# A minibinder on the helix and strand of a monooxygenase

The binder covers a surface near the C-terminus of an antibiotic biosynthesis monooxygenase from Actinomycetota, where a helical stretch leads through a short loop into a β-strand. Leucines and a proline offer nonpolar footholds there, flanked by arginines.

The target: MTVVLAVTWVAREGEGDAVAALLRQLMPLSRAEPGCLQYDAHRDPEEPNTFFLFERYADDDALDAHSGSDYFRELVLGQALPLLASRQRTTLTPLT

The starting binder, 89 residues long: SESDEEKFKRLLKMAMKLFEGLKERLKKLGLEGFIEENKKQLKEFVESLVHMDLDDKEAKAAIEVAPDQLEAAAVAVASGTSSAAAASQ

This is the structural model for those sequences.
Amino acid sequence: MTVVLAVTWVAREGEGDAVAALLRQLMPLSRAEPGCLQYDAHRDPEEPNTFFLFERYADDDALDAHSGSDYFRELVLGQALPLLASRQRTTLTPLT
Amino acid sequence: SESDEEKFKRLLKMAMKLFEGLKERLKKLGLEGFIEENKKQLKEFVESLVHMDLDDKEAKAAIEVAPDQLEAAAVAVASGTSSAAAASQ
């Protein structure tokens, strides 16, 4: 069953550009995963520390492959999280 | 379900165990001056993780990575180079 995630990242004050740079690295790496169907990051033009990510994975194993990857550990867990004030992740059910 | 305070205490206990290893590496590198700041930074990082919607596996991995990042930043500062990790802490 397809896994659909809506994710909001809020960068700490002064860290918005650094978070944007990390997301620009993450998009091509995530999109290259065979089980990653969609990975799109967006920056709120009115709140430039706020980012919205829309992600789709083929199944739970594909999501696990994403979150277990070396680049996720390095870029998300090691570099992005220290720059964030918050991260919210919502699992969604597609309307079909 | 686990309260935010309970989650913080659990994650902090893990982090402080790993901090003992970082402390010993800093001593061997002659970077004892960074011990208290690295401890403070690690505690602050663990506090922020409570608000990150991480599952247990992700939270543990983030805590495992943090001491290595703190050590690298301390080495960079001591050698006269700056790093993004040091600037972000």

The binder's second helix sets Phe45 against target Leu81 and Pro82. Its following loop, Met52 to Leu54, runs beside the target strand from Ser86 to Arg89. On its third helix, Ala62 rests on target Leu77, while Glu58 and Glu64 form salt bridges with target Arg89 and Arg73, respectively.

Every structure here, and every gain, loss or tie, is a computed estimate and not a measurement. Each step makes changes to the incumbent, the best binder so far.

## The loop and the third helix

Step 1. The binder bearing Met52Phe + Val65Ala + Gln69Thr is predicted to engage the target far less tightly than the incumbent does. Met52 lies against target Leu84, Ser86 and Arg87, whereas Val65 and Gln69 only graze the target helix around Gly78. The variant has no reliable modelled position on the target, so its contacts cannot tell us which change is responsible.

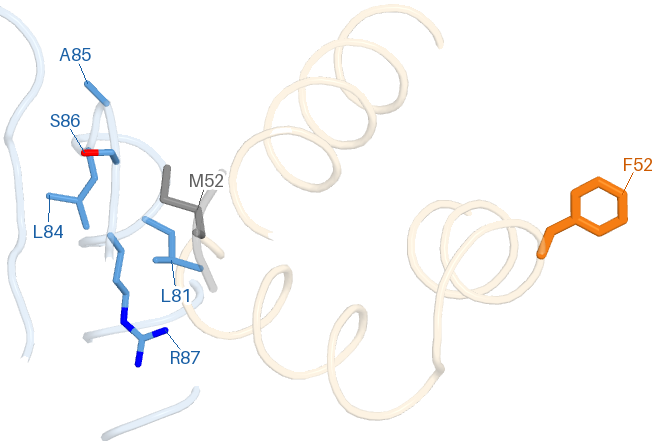
Met52Phe laid onto the earlier design's pose near target Leu81, Leu84 and Arg87, with the old side chain gray, the new one orange and target residues blue. Throughout, dashed lines are the polar contacts of just the one model drawn; the text counts only contacts that most of the models share.

Step 2. Grafting Glu58Met + Val65Ala + Gln69Thr onto the incumbent greatly loosens its predicted grip. Uncharged methionine cannot keep the salt bridge from Glu58 to target Arg89, and again no dependable pose emerges. The missing charge may matter, but both steps so far also shorten the side chains at 65 and 69, so the cause remains open.

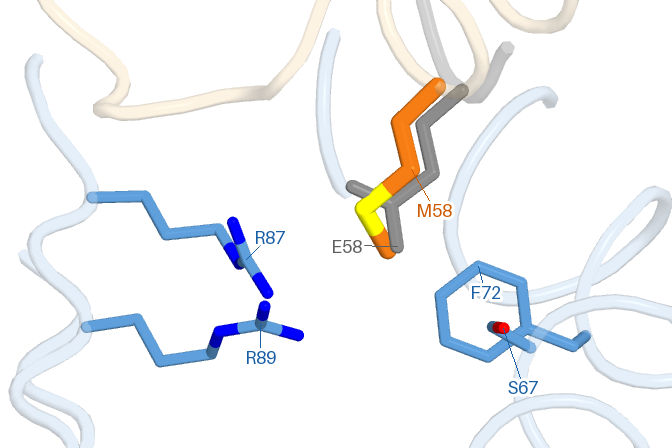
Glu58Met with target Ser67, Phe72, Arg87 and Arg89.

Step 3. After Ala66Tyr + Gln69Thr, the binder is expected to hold the target more tightly than the incumbent does. Ala66 makes no steady contact, but tyrosine reaches target Pro82, and aromatic rings generally sit well against proline. Where Gln69 only brushes target Gly78, threonine hydrogen-bonds to that residue's backbone, which glycine leaves accessible. Either contact could supply the gain. Both changes are carried forward.

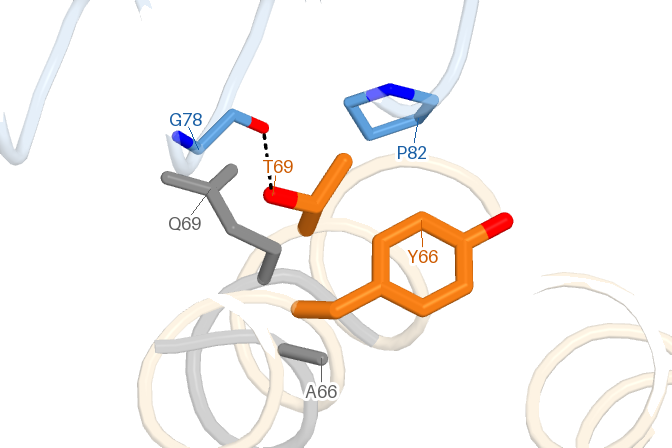
Gln69Thr and Ala66Tyr with target Gly78 and Pro82.

## The second helix, the loop and their neighbors

Step 4. Once Ser48Ala + Met52Phe + Glu58Gly is made, the modelled interaction is severely undermined. In the incumbent, Ser48 skims target Arg12, Met52 sits on target Leu81, Leu84 and Arg87, and Glu58 now only grazes its neighbors. The variant cannot be placed with confidence. Glycine may destabilize the third helix while leaving nothing to pack at 58, although that is only an inference.

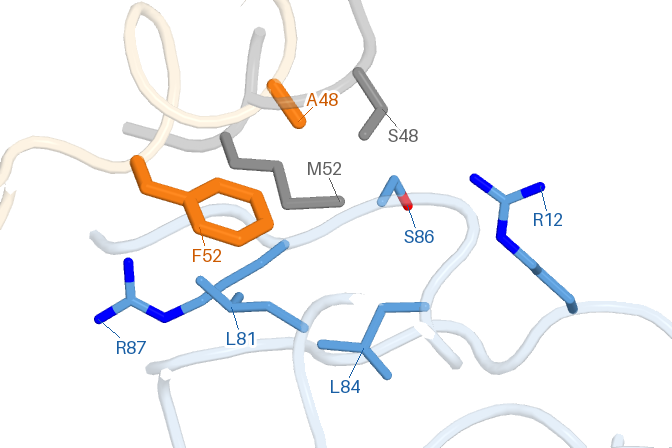
Met52Phe and Ser48Ala with target Arg12, Leu81, Leu84, Ser86 and Arg87.

Step 5. With Leu49Phe + Asp53Ala + Thr69Gln, predicted binding moves sharply downward. Asp53 ties the loop to the target strand: its backbone bonds to Arg87, it leans on Gln88, and it bonds to the backbone of Arg89. Alanine has no side-chain group for such bonding. The step also removes the threonine that bonds to target Gly78 and enlarges Leu49, which lightly touches target Leu81. With no trustworthy pose, these possible costs cannot be separated.

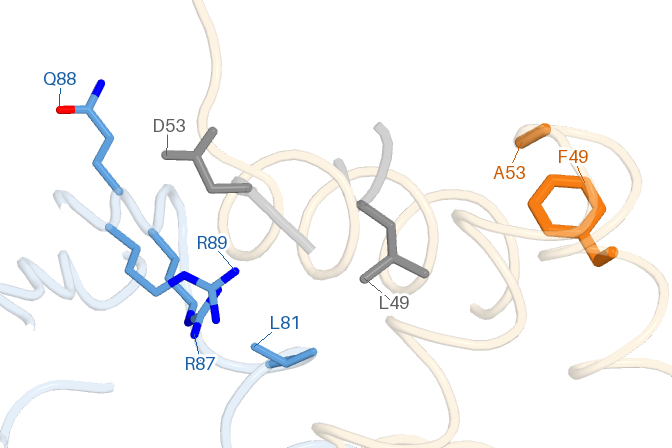
Asp53Ala and Leu49Phe laid onto the earlier design's pose, with target Leu81, Arg87, Gln88 and Arg89.

Step 6. The binder bearing Met52Phe + Ala61Glu is predicted to engage the target much less tightly than the incumbent does. Phe52 keeps methionine's packing on target Leu81, Leu84 and Arg87 and adds Ser86, but the backbone hydrogen bond from 52 to Arg87 disappears. Glu61 merely grazes target Ser67, Arg73 and Leu77. A charge beside that leucine could be costly, yet these modest contact differences do not readily explain so large a drop.

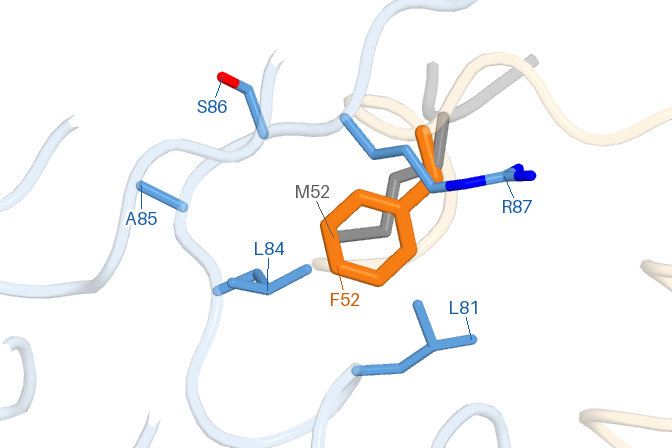
Met52Phe with target Leu81, Leu84, Ala85, Ser86 and Arg87.

## Around target Arg73, Leu77 and Leu81

Step 7. Grafting Ala61Glu + Val65Ala onto the incumbent loosens its computed grip. Glu61 now presses against target Arg73 and Leu77 and forms a salt bridge with the arginine, and binder Leu49 gains packing on target Leu81. However, Val65's packing on target Arg73 and Gly78 dwindles to a faint touch of Gly78 by alanine. A new salt bridge does not guarantee a gain, perhaps because a carboxylate must give up water to enter an interface.

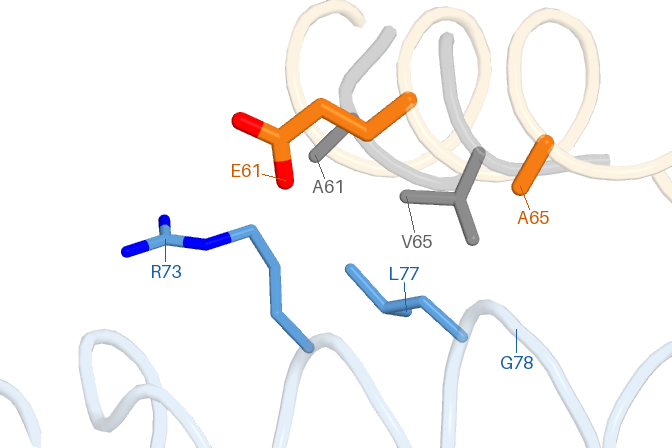
Ala61Glu and Val65Ala with target Arg73, Leu77 and Gly78.

Step 8. After Ala62Ile + Val65Ser, the binder is expected to hold on far more loosely than the incumbent does. Ala62 lies just within reach of target Leu77 and Leu81, and Val65 rests on target Arg73 and Gly78. No convincing pose is found. Branched isoleucine may need more room than the helices allow, and serine puts a polar group where a nonpolar one was packed.

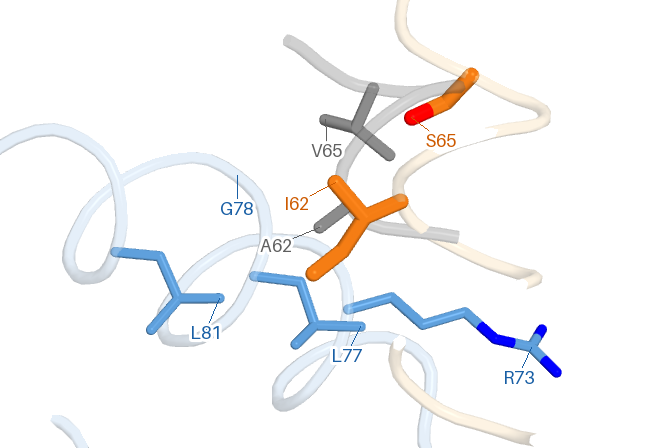
Ala62Ile and Val65Ser with target Arg73, Leu77, Gly78 and Leu81.

Step 9. Once Phe45Val + Ala62Asn is made, the predicted interaction is badly undermined. Phe45 spans target Leu81 and Pro82, a reach valine probably cannot match. Asparagine at 62 brings a larger, polar side chain toward target Leu77 and Leu81. Both are plausible liabilities, though the variant's placement is too uncertain to confirm either.

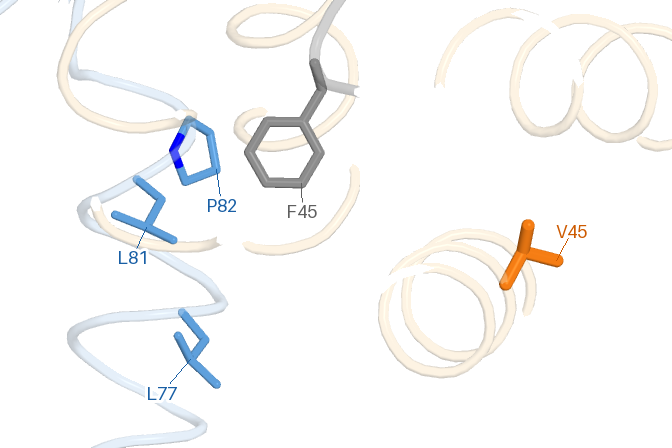
Phe45Val laid onto the earlier design's pose, with target Leu77, Leu81 and Pro82.

## The loop and its flanking helices

Step 10. With Gln41Leu + Met52Phe + Glu58Met, predicted binding moves upward. Position 41 has no steady target contact before or after. Phe52 gives up the backbone bond to target Arg87 but spreads across Leu81, Leu84, Ala85, Ser86 and Arg87. Met58 settles on target Phe72 and Leu77, nonpolar partners that glutamate only brushed. Elsewhere, binder Ser48 gains a hydrogen bond to target Arg12, and binder Leu54 loses its packing on target Leu81.

All three changes are carried forward. Met52Phe and Glu58Met have each appeared in losing combinations, so their value seems to depend on the surrounding residues, and neither can be given the credit alone.

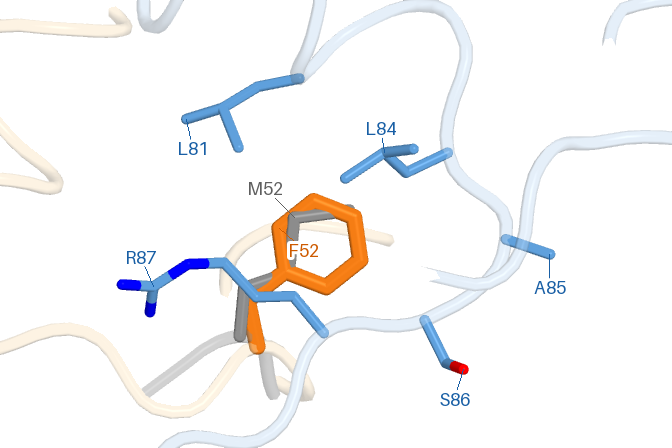
Met52Phe with target Leu81, Leu84, Ala85, Ser86 and Arg87.

Step 11. The binder bearing Asp53Glu + Ala62His + Tyr66Val is predicted to engage the target far less tightly than the incumbent does, and it has no dependable pose. Asp53 pairs backbone to backbone with target Arg87 and leans on Gln88; glutamate keeps the charge but moves it farther out. Histidine adds bulk where Ala62 meets target Leu77, and valine removes the ring lying on target Pro82. This is the third larger residue at 62 to accompany a steep loss, suggesting limited room.

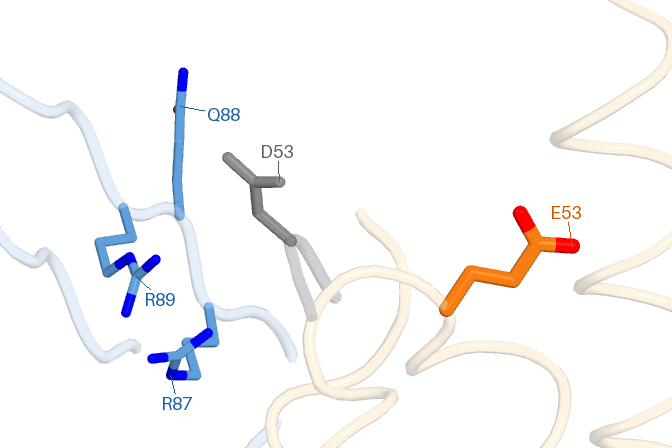
Asp53Glu laid onto the earlier design's pose, with target Arg87, Gln88 and Arg89.

Step 12. Grafting Leu49Ile + Leu54Gln onto the incumbent greatly loosens its modelled grip. Leu49 makes only glancing contact with target Leu81, while Leu54 lies against target Arg87. Arginine has a hydrocarbon stem that can pack with leucine, and polar glutamine may suit it less well. Isoleucine could also disturb the second helix. Without a reliable pose, both remain conjectures.

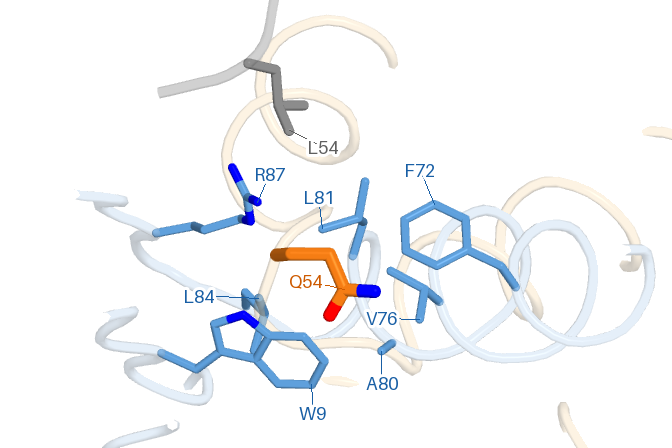
Leu54Gln laid onto the earlier design's pose, with target Trp9, Phe72, Val76, Leu81, Leu84 and Arg87.

## The target's arginines and the binder's first helix

Step 13. After Met14Ile + Val65Ala, the binder is expected to hold the target more tightly than the incumbent does. Position 14, in the first helix, makes no steady target contact with either residue. Val65 packs only on target Arg73, whereas Ala65 meets both Arg73 and Leu77, and binder Glu64 gains a backbone hydrogen bond to Arg73.

The smaller side chain may let the helices draw closer in this background. Since Val65Ala also featured in the losses of steps 1, 2 and 7, and Ile14 could act indirectly, alanine is not a general improvement. Both changes are carried forward.

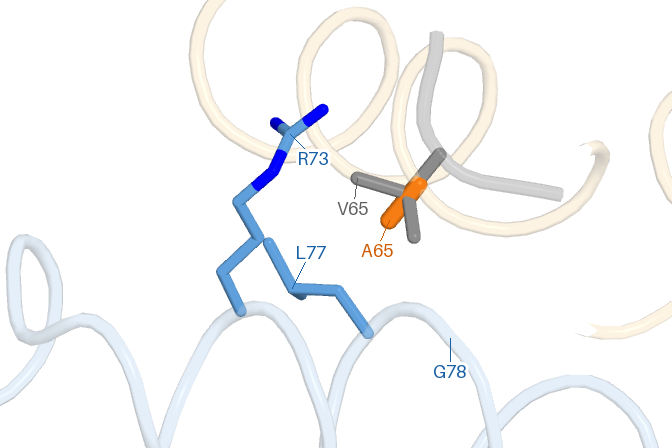
Val65Ala with target Arg73, Leu77 and Gly78.

Step 14. Once Leu54Tyr + Glu64Tyr is made, the computed interaction is severely undermined. Glu64 holds target Arg73 through a salt bridge and a backbone hydrogen bond, and tyrosine cannot supply the charge. The other tyrosine brings a bulky ring and a hydroxyl to where Leu54 meets target Arg87. Aromatic rings can pair with arginine, but no credible pose shows that happening here.

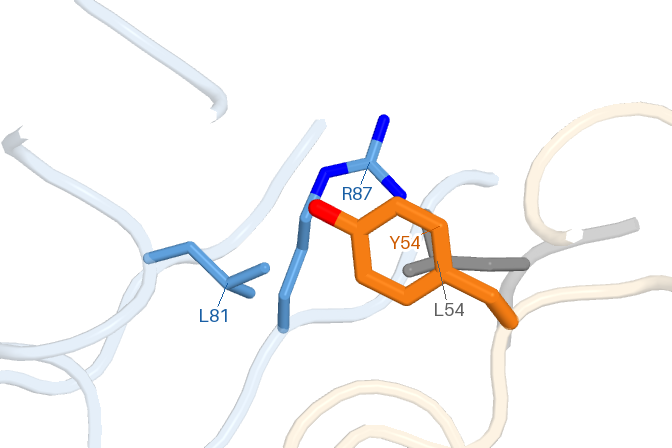
Leu54Tyr with target Leu81 and Arg87.

Step 15. With Phe8Tyr + Ala61Glu, predicted binding moves downward. Position 8 has no steady target contact, and Glu61 grazes target Arg73 and Leu77 just as alanine does. The losses lie nearby: binder Glu64 drops its backbone bond to target Arg73, and binder Ala65 leaves both Arg73 and Leu77. Glutamate may hinder the close approach of the helices. It accompanies a loss in all three of its appearances, although it never comes alone.

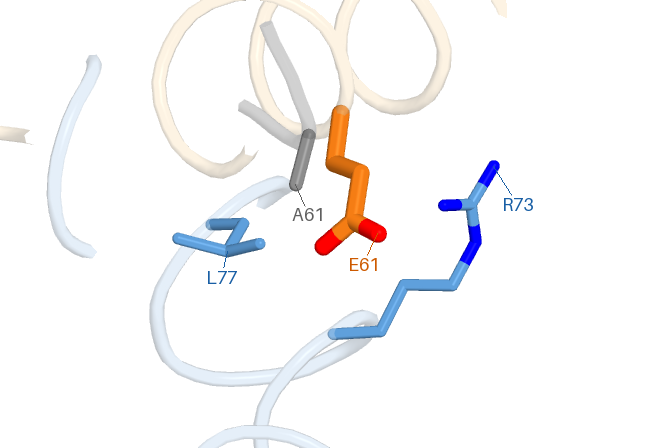
Ala61Glu with target Arg73 and Leu77.

## Target Leu81 and Pro82, and the binder's outskirts

Step 16. The binder bearing Phe45Met + Ala87Phe is predicted to engage the target much less tightly than the incumbent does. Met45 keeps target Pro82 but loses Leu81, and binder Asp53 loses its bond to the backbone of target Arg89. Near the binder's tail, Phe87 reaches target Gln79, where alanine had no steady contact, but this does not make up the difference. Taken with step 9, the result suggests that position 45 benefits from a broad ring.

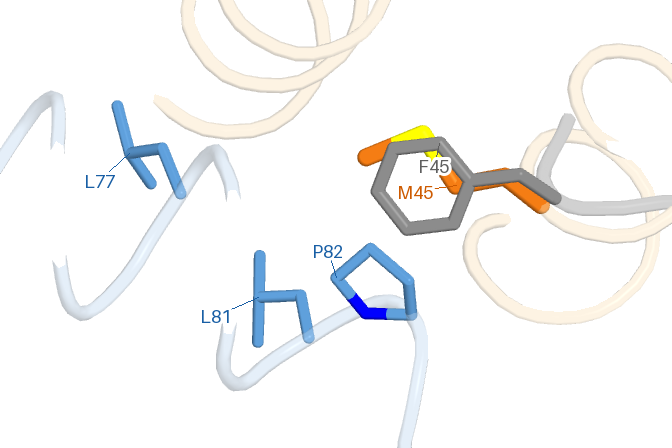
Phe45Met with target Leu77, Leu81 and Pro82.

Step 17. Grafting Glu24Lys + Glu44Asp + Ser82Gly onto the incumbent leaves its predicted grip essentially unchanged. These positions lie in the binder's first helix, second helix and tail, and none steadily touches the target before or after. That probably explains why even a charge reversal is tolerated. The incumbent stays.

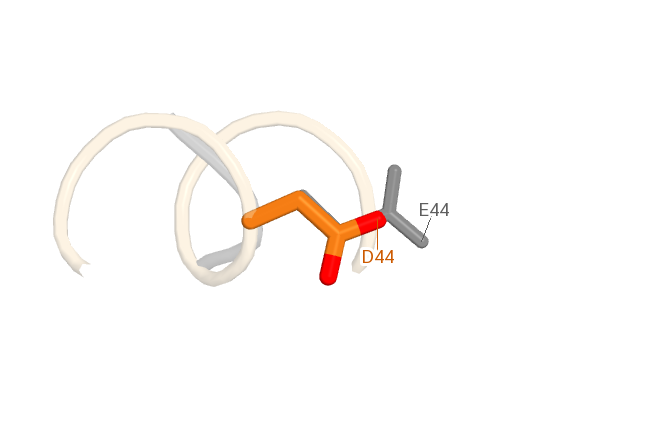
Glu44Asp, with no target residue close enough to be drawn.

## What the target surface asks for

The best design overall comes from step 13 and carries Met14Ile + Gln41Leu + Met52Phe + Glu58Met + Val65Ala + Ala66Tyr + Gln69Thr. Its interface is modelled with confidence, and it is predicted to bind far better than the starting binder.

Its sequence: SESDEEKFKRLLKIAMKLFEGLKERLKKLGLEGFIEENKKLLKEFVESLVHFDLDDKMAKAAIEAYPDTLEAAAVAVASGTSSAAAASQ

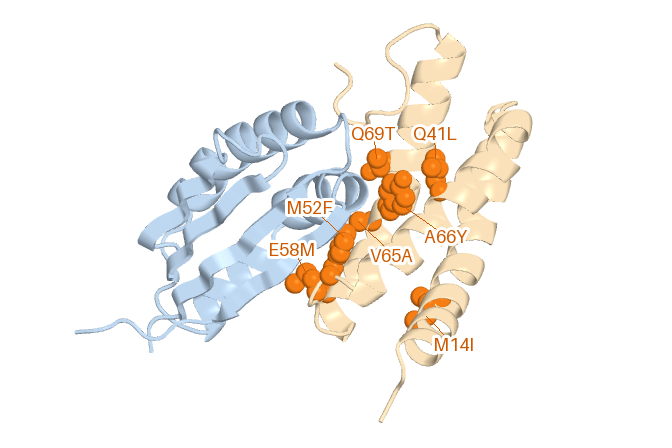
The whole final complex, with the target pale blue, the binder pale orange and side chains that differ from the start as orange spheres.

The predictions favor nonpolar coverage of the target's helix and loop. Binder Phe45 and Tyr66 put rings against target Pro82, with Phe45 also covering Leu81. Binder Phe52 spans target Leu81 and Leu84 through Arg87, while Met58 meets target Phe72 and Leu77, and Leu54 lies on target Arg87. Facing target Leu77 and Arg73, small side chains are favored at binder positions 61, 62 and 65. The choices at 52, 58 and 65 succeed only in particular combinations.

The favored polar residues each have a specific partner: binder Asp53 on the target strand at Arg87 to Arg89, Glu64 on target Arg73, and Thr69 on the backbone of target Gly78.

Although no change is tested alone, the predictions argue against glutamate at binder position 61, anything larger than alanine at 62, losing the ring at 45, and replacing Leu49, Asp53, Leu54 or Glu64.